Side-chain changes in a minibinder against a GNAT family acetyltransferase

The target is a GNAT family acetyltransferase from Bacillales.

Target sequence: MNKVEENYLNDGYKKYVGSDLDIFYSIKKCEHAGVCARGNAEVFNPKRRPWILPDNGEANQVMKVIDACPSGALGYIKKEDSEKVTFLKGENRFYLENDEGQLIAEITFTTPNPAIFIIDHTFVDPSLRGKGIAQSLVKEVVTKARAEDRKILPLCPFAKLEFERKEEYADVWKR

Starting binder sequence: FDIDDFDLSDLRPEIEEIVRKEYRENWRRPYEYYLRRGGPREEREFKRSFRRWVRALREVLGQ

Structure prediction before any mutation:
Amino acid sequence: MNKVEENYLNDGYKKYVGSDLDIFYSIKKCEHAGVCARGNAEVFNPKRRPWILPDNGEANQVMKVIDACPSGALGYIKKEDSEKVTFLKGENRFYLENDEGQLIAEITFTTPNPAIFIIDHTFVDPSLRGKGIAQSLVKEVVTKARAEDRKILPLCPFAKLEFERKEEYADVWKR
Amino acid sequence: FDIDDFDLSDLRPEIEEIVRKEYRENWRRPYEYYLRRGGPREEREFKRSFRRWVRALREVLGQ
């Protein structure tokens, strides 16, 4: 975990994960200026749960909206290009291969009916640990579930912990 | 792992078909990678995960 993120979490900020940026929000510091909702209602929607969806807006525009926050209640961490990964897609999986064609990361899910994904397996090669790859794999399934109006049963222990820790996944969590 | 090591005899035919399809398509490949890099502990945990998944599939599909 980088030191900037540690500082946000230690100061009581909640983390909302995105593909290009993570957004941090402190209810304690919020002055309810409304700048964020006026700046991008698709990303910041107070009537929705989760009320912040980082990927619903263009990253540069979202950063400008957050920079305009007068109270410091909002923060962000932009992901480096080396931290961004484009996964290969299968019918019921997202994955990565190395240059030799060997599988180095994968998430699999089952579609037992039109309403549900079951996340059954998450794998990341040990050499890739600490880069947020497993978190990004779960995010891919969440994004697909939202697009297809599905809920997710996160059976995989890693995925279950992600859903428990991240408020932004609450809209698709099948308890 | 071999799918015949698992007792699937109590599943409805349509659920067993899903289990065998998912085994071929999405469970064999990760098992081979775990076996290559892991030991008996990782294999046991992988098989436990498969059993948990079969149980969840039964519950979602009403068996």
């Amino acid at each position: 975990m980088n030191k900037v993120e540690e500082n946000y979490l230690n100061d009581g900020y909640k983390k909302y994960v995105g593909s290009d940026l993570d957004i941090f929000y402190s209810i304690k510091k919020c002055e309810h200026a409304g700048v964020c909702a006026r700046g991008n209602a698709e990303v910041f929607n107070p009537k929705r749960r989760p009320w912040i969806l980082p990927d619903n807006g263009e990253a540069n525009q979202v950063m400008k909206v957050i920079d305009a926050c007068p109270s410091g209640a909002l923060g962000y961490i932009k992901k480096e290009d080396s931290e961004k990964v484009t996964f290969l897609k299968g019918e019921n999986r997202f994955y990565l291969e190395n240059d030799e064609g060997q599988l180095i990361a994968e998430i699999t899910f089952t579609t037992p009916n039109p309403a549900i994904f079951i996340i059954d397996h998450t794998f990341v090669d040990p050499s890739l640990r600490g880069k947020g790859i497993a978190q990004s794999l779960v995010k891919e399934v969440v994004t697909k579930a939202r697009a297809e109006d599905r809920k997710i049963l996160p059976l995989c222990p890693f995925a279950k912990l992600e859903f428990e820790r991240k408020e932004e996944y609450a809209d698709v969590w099948k308890r | 792992f071999d799918i015949d090591d698992f007792d699937l005899s109590d599943l409805r035919p349509e659920i067993e078909e899903i289990v065998r399809k998912e085994y071929r398509e999405n469970w064999r490949r990760p098992y081979e990678y775990y076996l290559r890099r892991g030991g008996p502990r990782e294999e046991r945990e992988f098989k436990r995960s498969f059993r948990r998944w079969v149980r969840a599939l039964r519950e979602v599909l009403g068996q």

All structures and effects on binding described here are computed predictions, not measurements.

1. What happens with W to R at position 53, in the binder's second helix? The tryptophan hydrogen-bonds to target T110 and rests against T110, D120 and L155. Predicted binding is improved over the starting design, and this variant becomes the reference. Arginine gives up T110 but still touches D120 and L155, and its new salt bridge to D120 probably explains the gain. Binder W27 also gains a hydrogen bond to that aspartate.

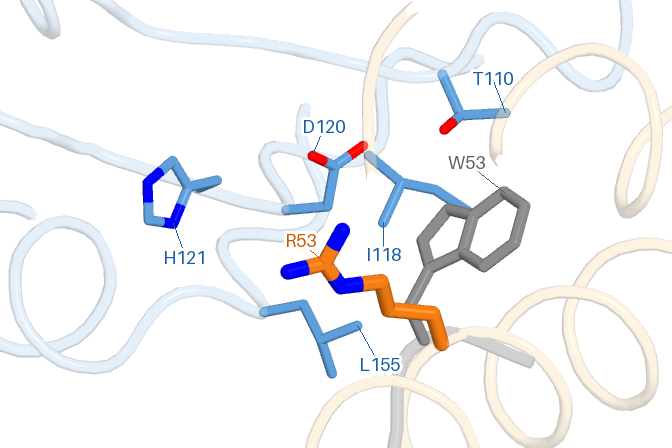
W to R at position 53, with the old side chain gray, the new one orange, and target residues, including T110, D120 and L155, blue. In every panel, a dashed line is a polar contact in that particular model; the text follows the consensus of the predictions, so the two can differ.

2. How does V to I at position 60 fare? This second-helix valine lies against target P112 and I116. Predicted affinity is about the same, so the reference stays. Isoleucine keeps those contacts and reaches target I118, but the extra nonpolar contact seems to add little.

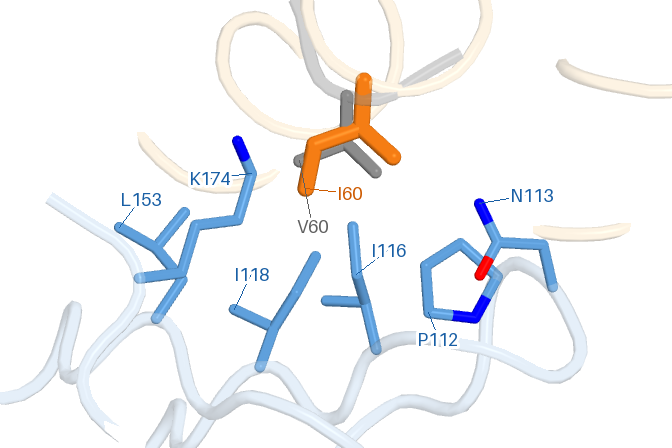
V to I at position 60, near target P112, I116 and I118.

3. What about V to Y at position 60, where valine meets the same target P112 and I116? The change is predicted to be very damaging, and valine stays. The variant cannot be placed reliably on the target. A site that accepts valine or isoleucine may lack room for an aromatic ring.

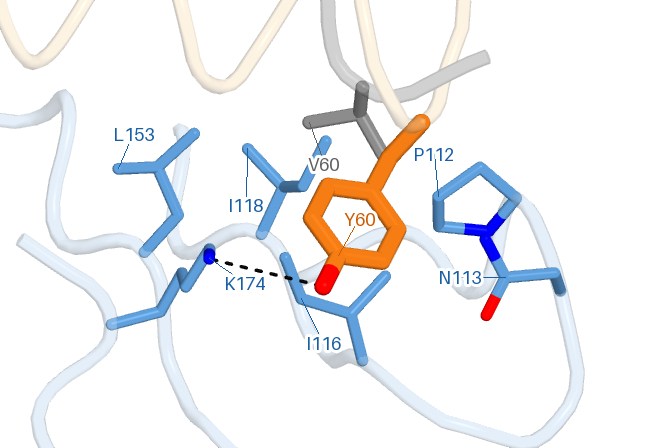
V to Y at position 60, near target P112, I116 and I118.

4. What does R to K at position 29 do? This first-helix arginine forms a salt bridge with target E106 and touches L103 and the like-charged R93. Predicted binding is greatly reduced, and arginine is kept. Lysine loses the bridge and the packing while staying near R93, so it may be too short to offset the repulsion. Binder K21 and N26 also lose contacts with target E91 and T108, respectively.

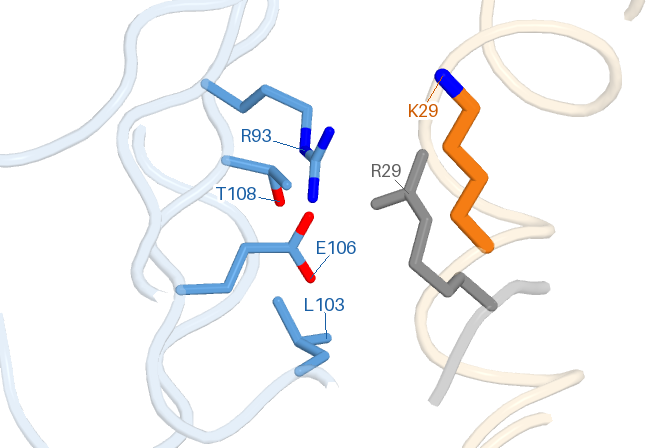
R to K at position 29, near target R93, L103 and E106.

5. How does a charge reversal, R to D at position 29, play out where arginine touches target R93, L103 and E106? This variant is expected to be a much weaker binder and is dropped. No dependable binding arrangement emerges. Aspartate might repel E106 and, like lysine, lacks arginine's reach and flat charged tip.

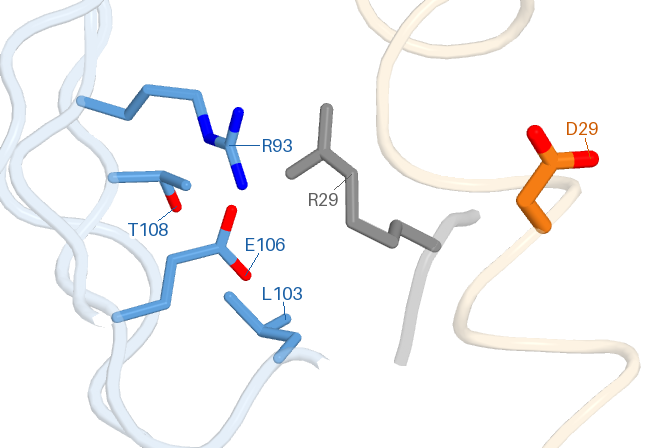
R to D at position 29, laid onto the reference's pose, near target R93 and E106.

6. What follows from R to F at position 53, where arginine bridges to target D120 and touches L155? Predicted affinity is lower, so arginine remains. Phenylalanine contacts target T110 instead, and binder W27 loses its hydrogen bond to D120. New contacts elsewhere apparently cannot replace the polar pairing with this aspartate.

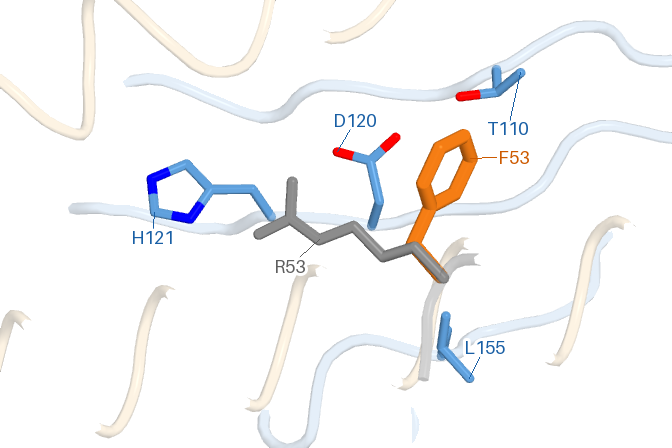
R to F at position 53, near target T110, D120 and L155.

7. What is the effect of E to Y at position 22? In the reference, this first-helix glutamate hydrogen-bonds to target N92 and lies against T110. The change is predicted to diminish binding sharply and is not kept. The modelled complex is too uncertain to read contacts from, though the ring may be too bulky here.

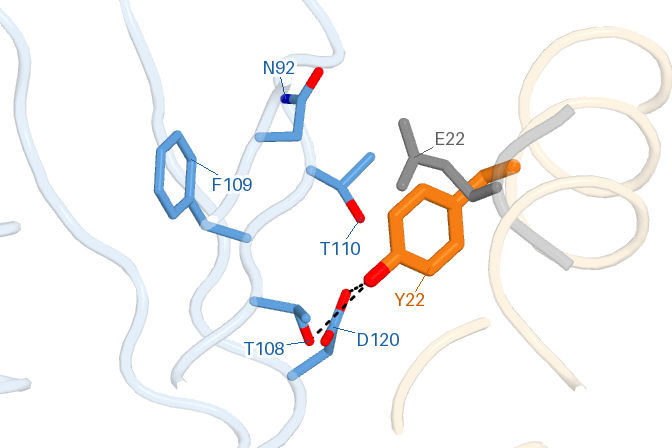
E to Y at position 22, near target N92, T110 and D120.

8. Does P to Q at position 30 make a difference? The proline sits in the first helix against target H121. The change is predicted to be advantageous and enters the reference. Glutamine keeps H121 and adds a hydrogen bond to target T108, while binder Y33 and Y34 settle against target F123 and H121. Both the new bond and the removal of a helix-straining proline may help.

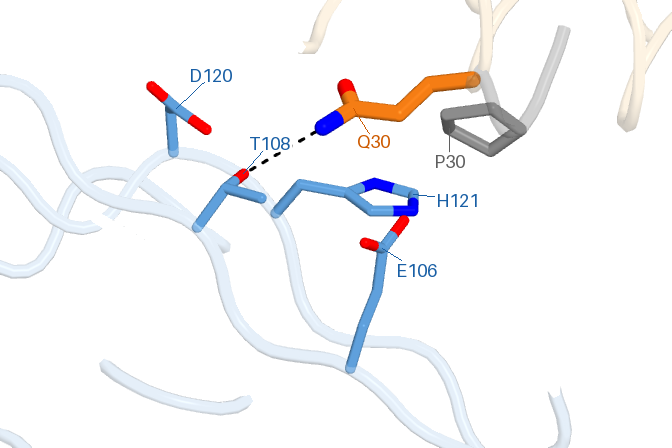
P to Q at position 30, near target T108 and H121.

9. What comes of Y to R at position 33, where the first helix touches target F123? Predicted binding is essentially unchanged, and tyrosine stays. Arginine also lies against F123, suggesting that either a ring or a long side chain can supply this contact.

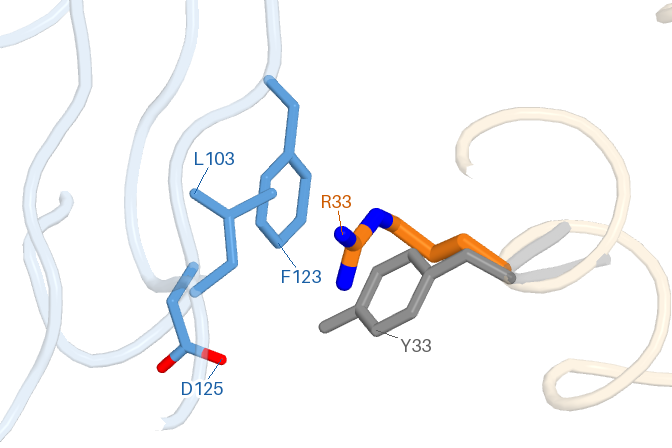
Y to R at position 33, near target L103, F123 and D125.

10. How does E to Q at position 22 compare? The glutamate hydrogen-bonds to target N92 and touches T110, with the like-charged D120 nearby. Predicted affinity is higher, making this variant the reference. Glutamine hydrogen-bonds to target T110, D120 and the backbone of F109. The neutral amide probably relieves repulsion while adding a hydrogen-bond donor at almost the same size.

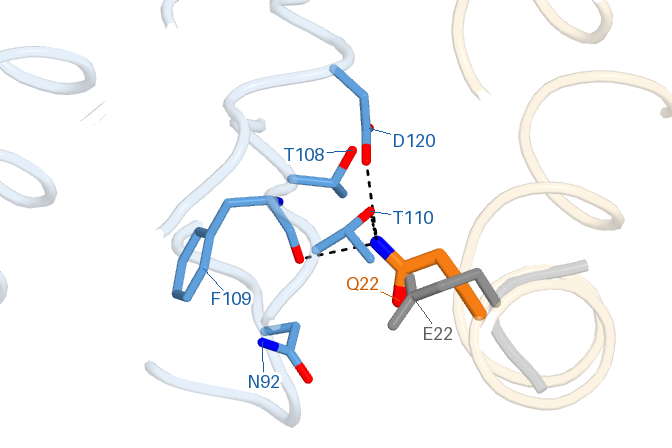
E to Q at position 22, near target F109, T110 and D120.

11. What happens with Y to L at position 34, where a first-helix tyrosine leans on target H121? The change is predicted to be tolerated, with no gain, and the reference stands. Leucine makes no lasting contact with the target, so the tyrosine's contact appears dispensable.

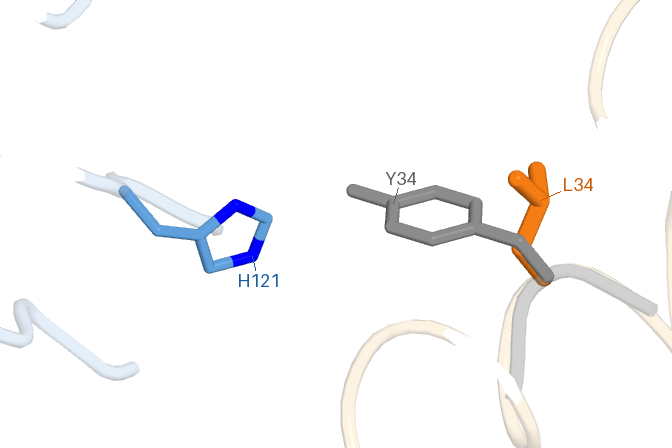
Y to L at position 34, near target H121.

12. How does R to F at position 53 fare now that the binder carries Q22 and Q30? Arginine still bridges to target D120 and touches L155. Predicted binding is again reduced, and arginine stays. Phenylalanine touches target T110 and L155, but the salt bridge disappears, as do the hydrogen bonds of binder Q22. Charge pairing seems to suit this site better than either aromatic residue tried.

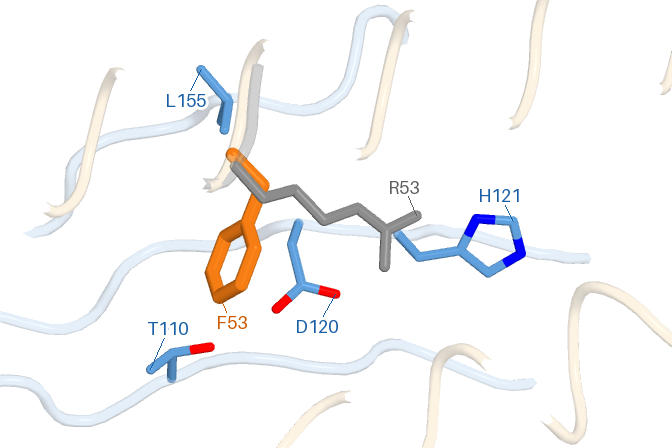
R to F at position 53, near target T110, D120, H121 and L155.

13. What does L to M at position 61 do, where the end of the second helix meets target P112? Predicted affinity is similar, so leucine is retained. Methionine keeps the contact, and binder V60 gains one with target I116. Either nonpolar side chain appears adequate.

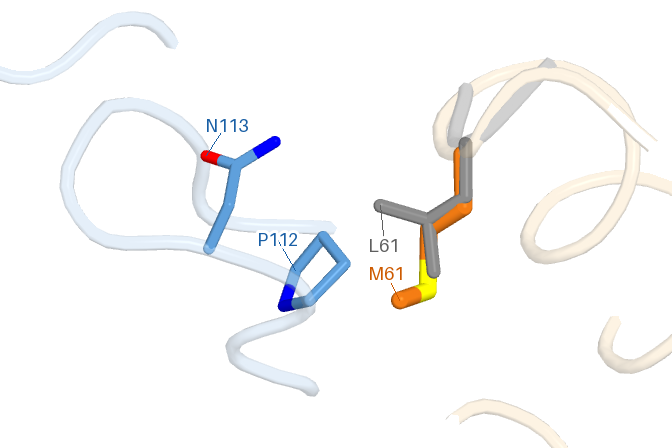
L to M at position 61, near target P112 and N113.

14. What about R to A at position 52, where a second-helix arginine only grazes target L155? Predicted binding is about the same, and the reference holds. Alanine is similarly peripheral. Binder Q22 loses its hydrogen bonds to target T110 and D120, and the contacts do not explain why this carries no clear cost.

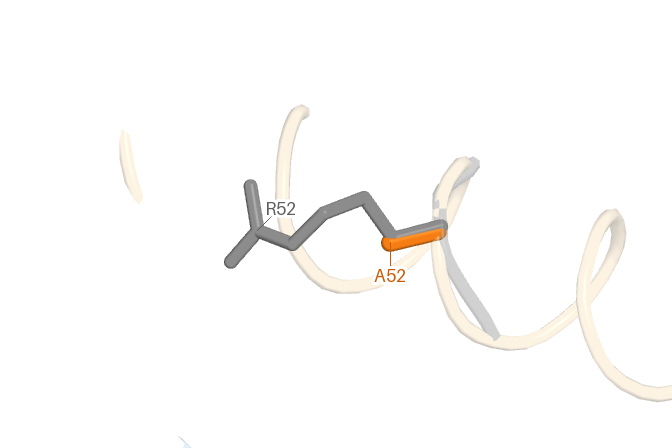
R to A at position 52, with no target residue close enough to draw.

15. What is the effect of Q to L at position 22? The glutamine hydrogen-bonds to target T110, D120 and the F109 backbone. A far weaker binder is expected, so glutamine stays. Leucine still rests against T110 but cannot form side-chain hydrogen bonds. Together with the glutamate and tyrosine results, this suggests a need for a modestly sized polar group, preferably neutral.

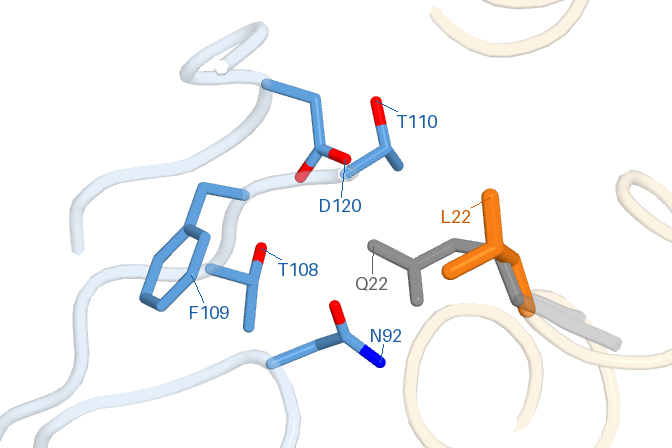
Q to L at position 22, near target F109, T110 and D120.

16. How does R to K at position 52 fare, where arginine just brushes target L155? Predicted binding is effectively unchanged, and arginine is kept. Lysine makes fuller contact with L155, but with alanine also tolerated, this position probably contributes little.

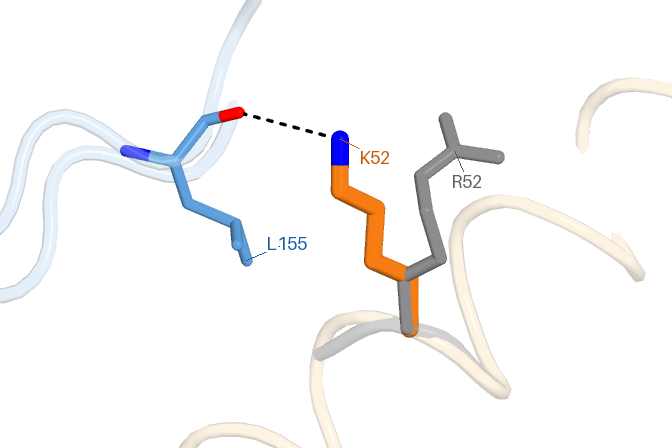
R to K at position 52, near target L155.

The best design overall combines W to R at position 53, P to Q at position 30 and E to Q at position 22. Its predicted binding is greatly improved over the start, and its interface is modelled with confidence.

Final binder sequence: FDIDDFDLSDLRPEIEEIVRKQYRENWRRQYEYYLRRGGPREEREFKRSFRRRVRALREVLGQ

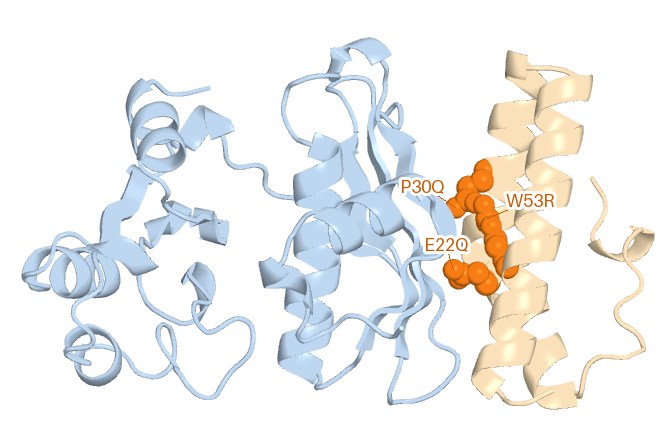
The final complex, with the target pale blue, the binder pale orange and the side chains that differ from the start as orange spheres.

The predictions favor a binder that supplies polar partners to the target's strands around D120, T108 and T110. On the binder, that means arginine at position 53 to pair with target D120, and glutamine at position 22 to hydrogen-bond with the F109 backbone and nearby side chains. Glutamine is also preferred to proline at position 30, where it reaches target T108. Position 29 favors arginine for its salt bridge to target E106, and positive charge alone does not appear sufficient.

Near target P112, the predictions favor keeping moderate nonpolar side chains: valine or isoleucine at binder position 60, and leucine or methionine at 61. Positions 33, 34 and 52 tolerate the changes tried, and an added contact does not by itself raise predicted affinity. The predictions argue against tryptophan or phenylalanine at 53, lysine or aspartate at 29, tyrosine at 60, and glutamate or, above all, leucine or tyrosine at 22.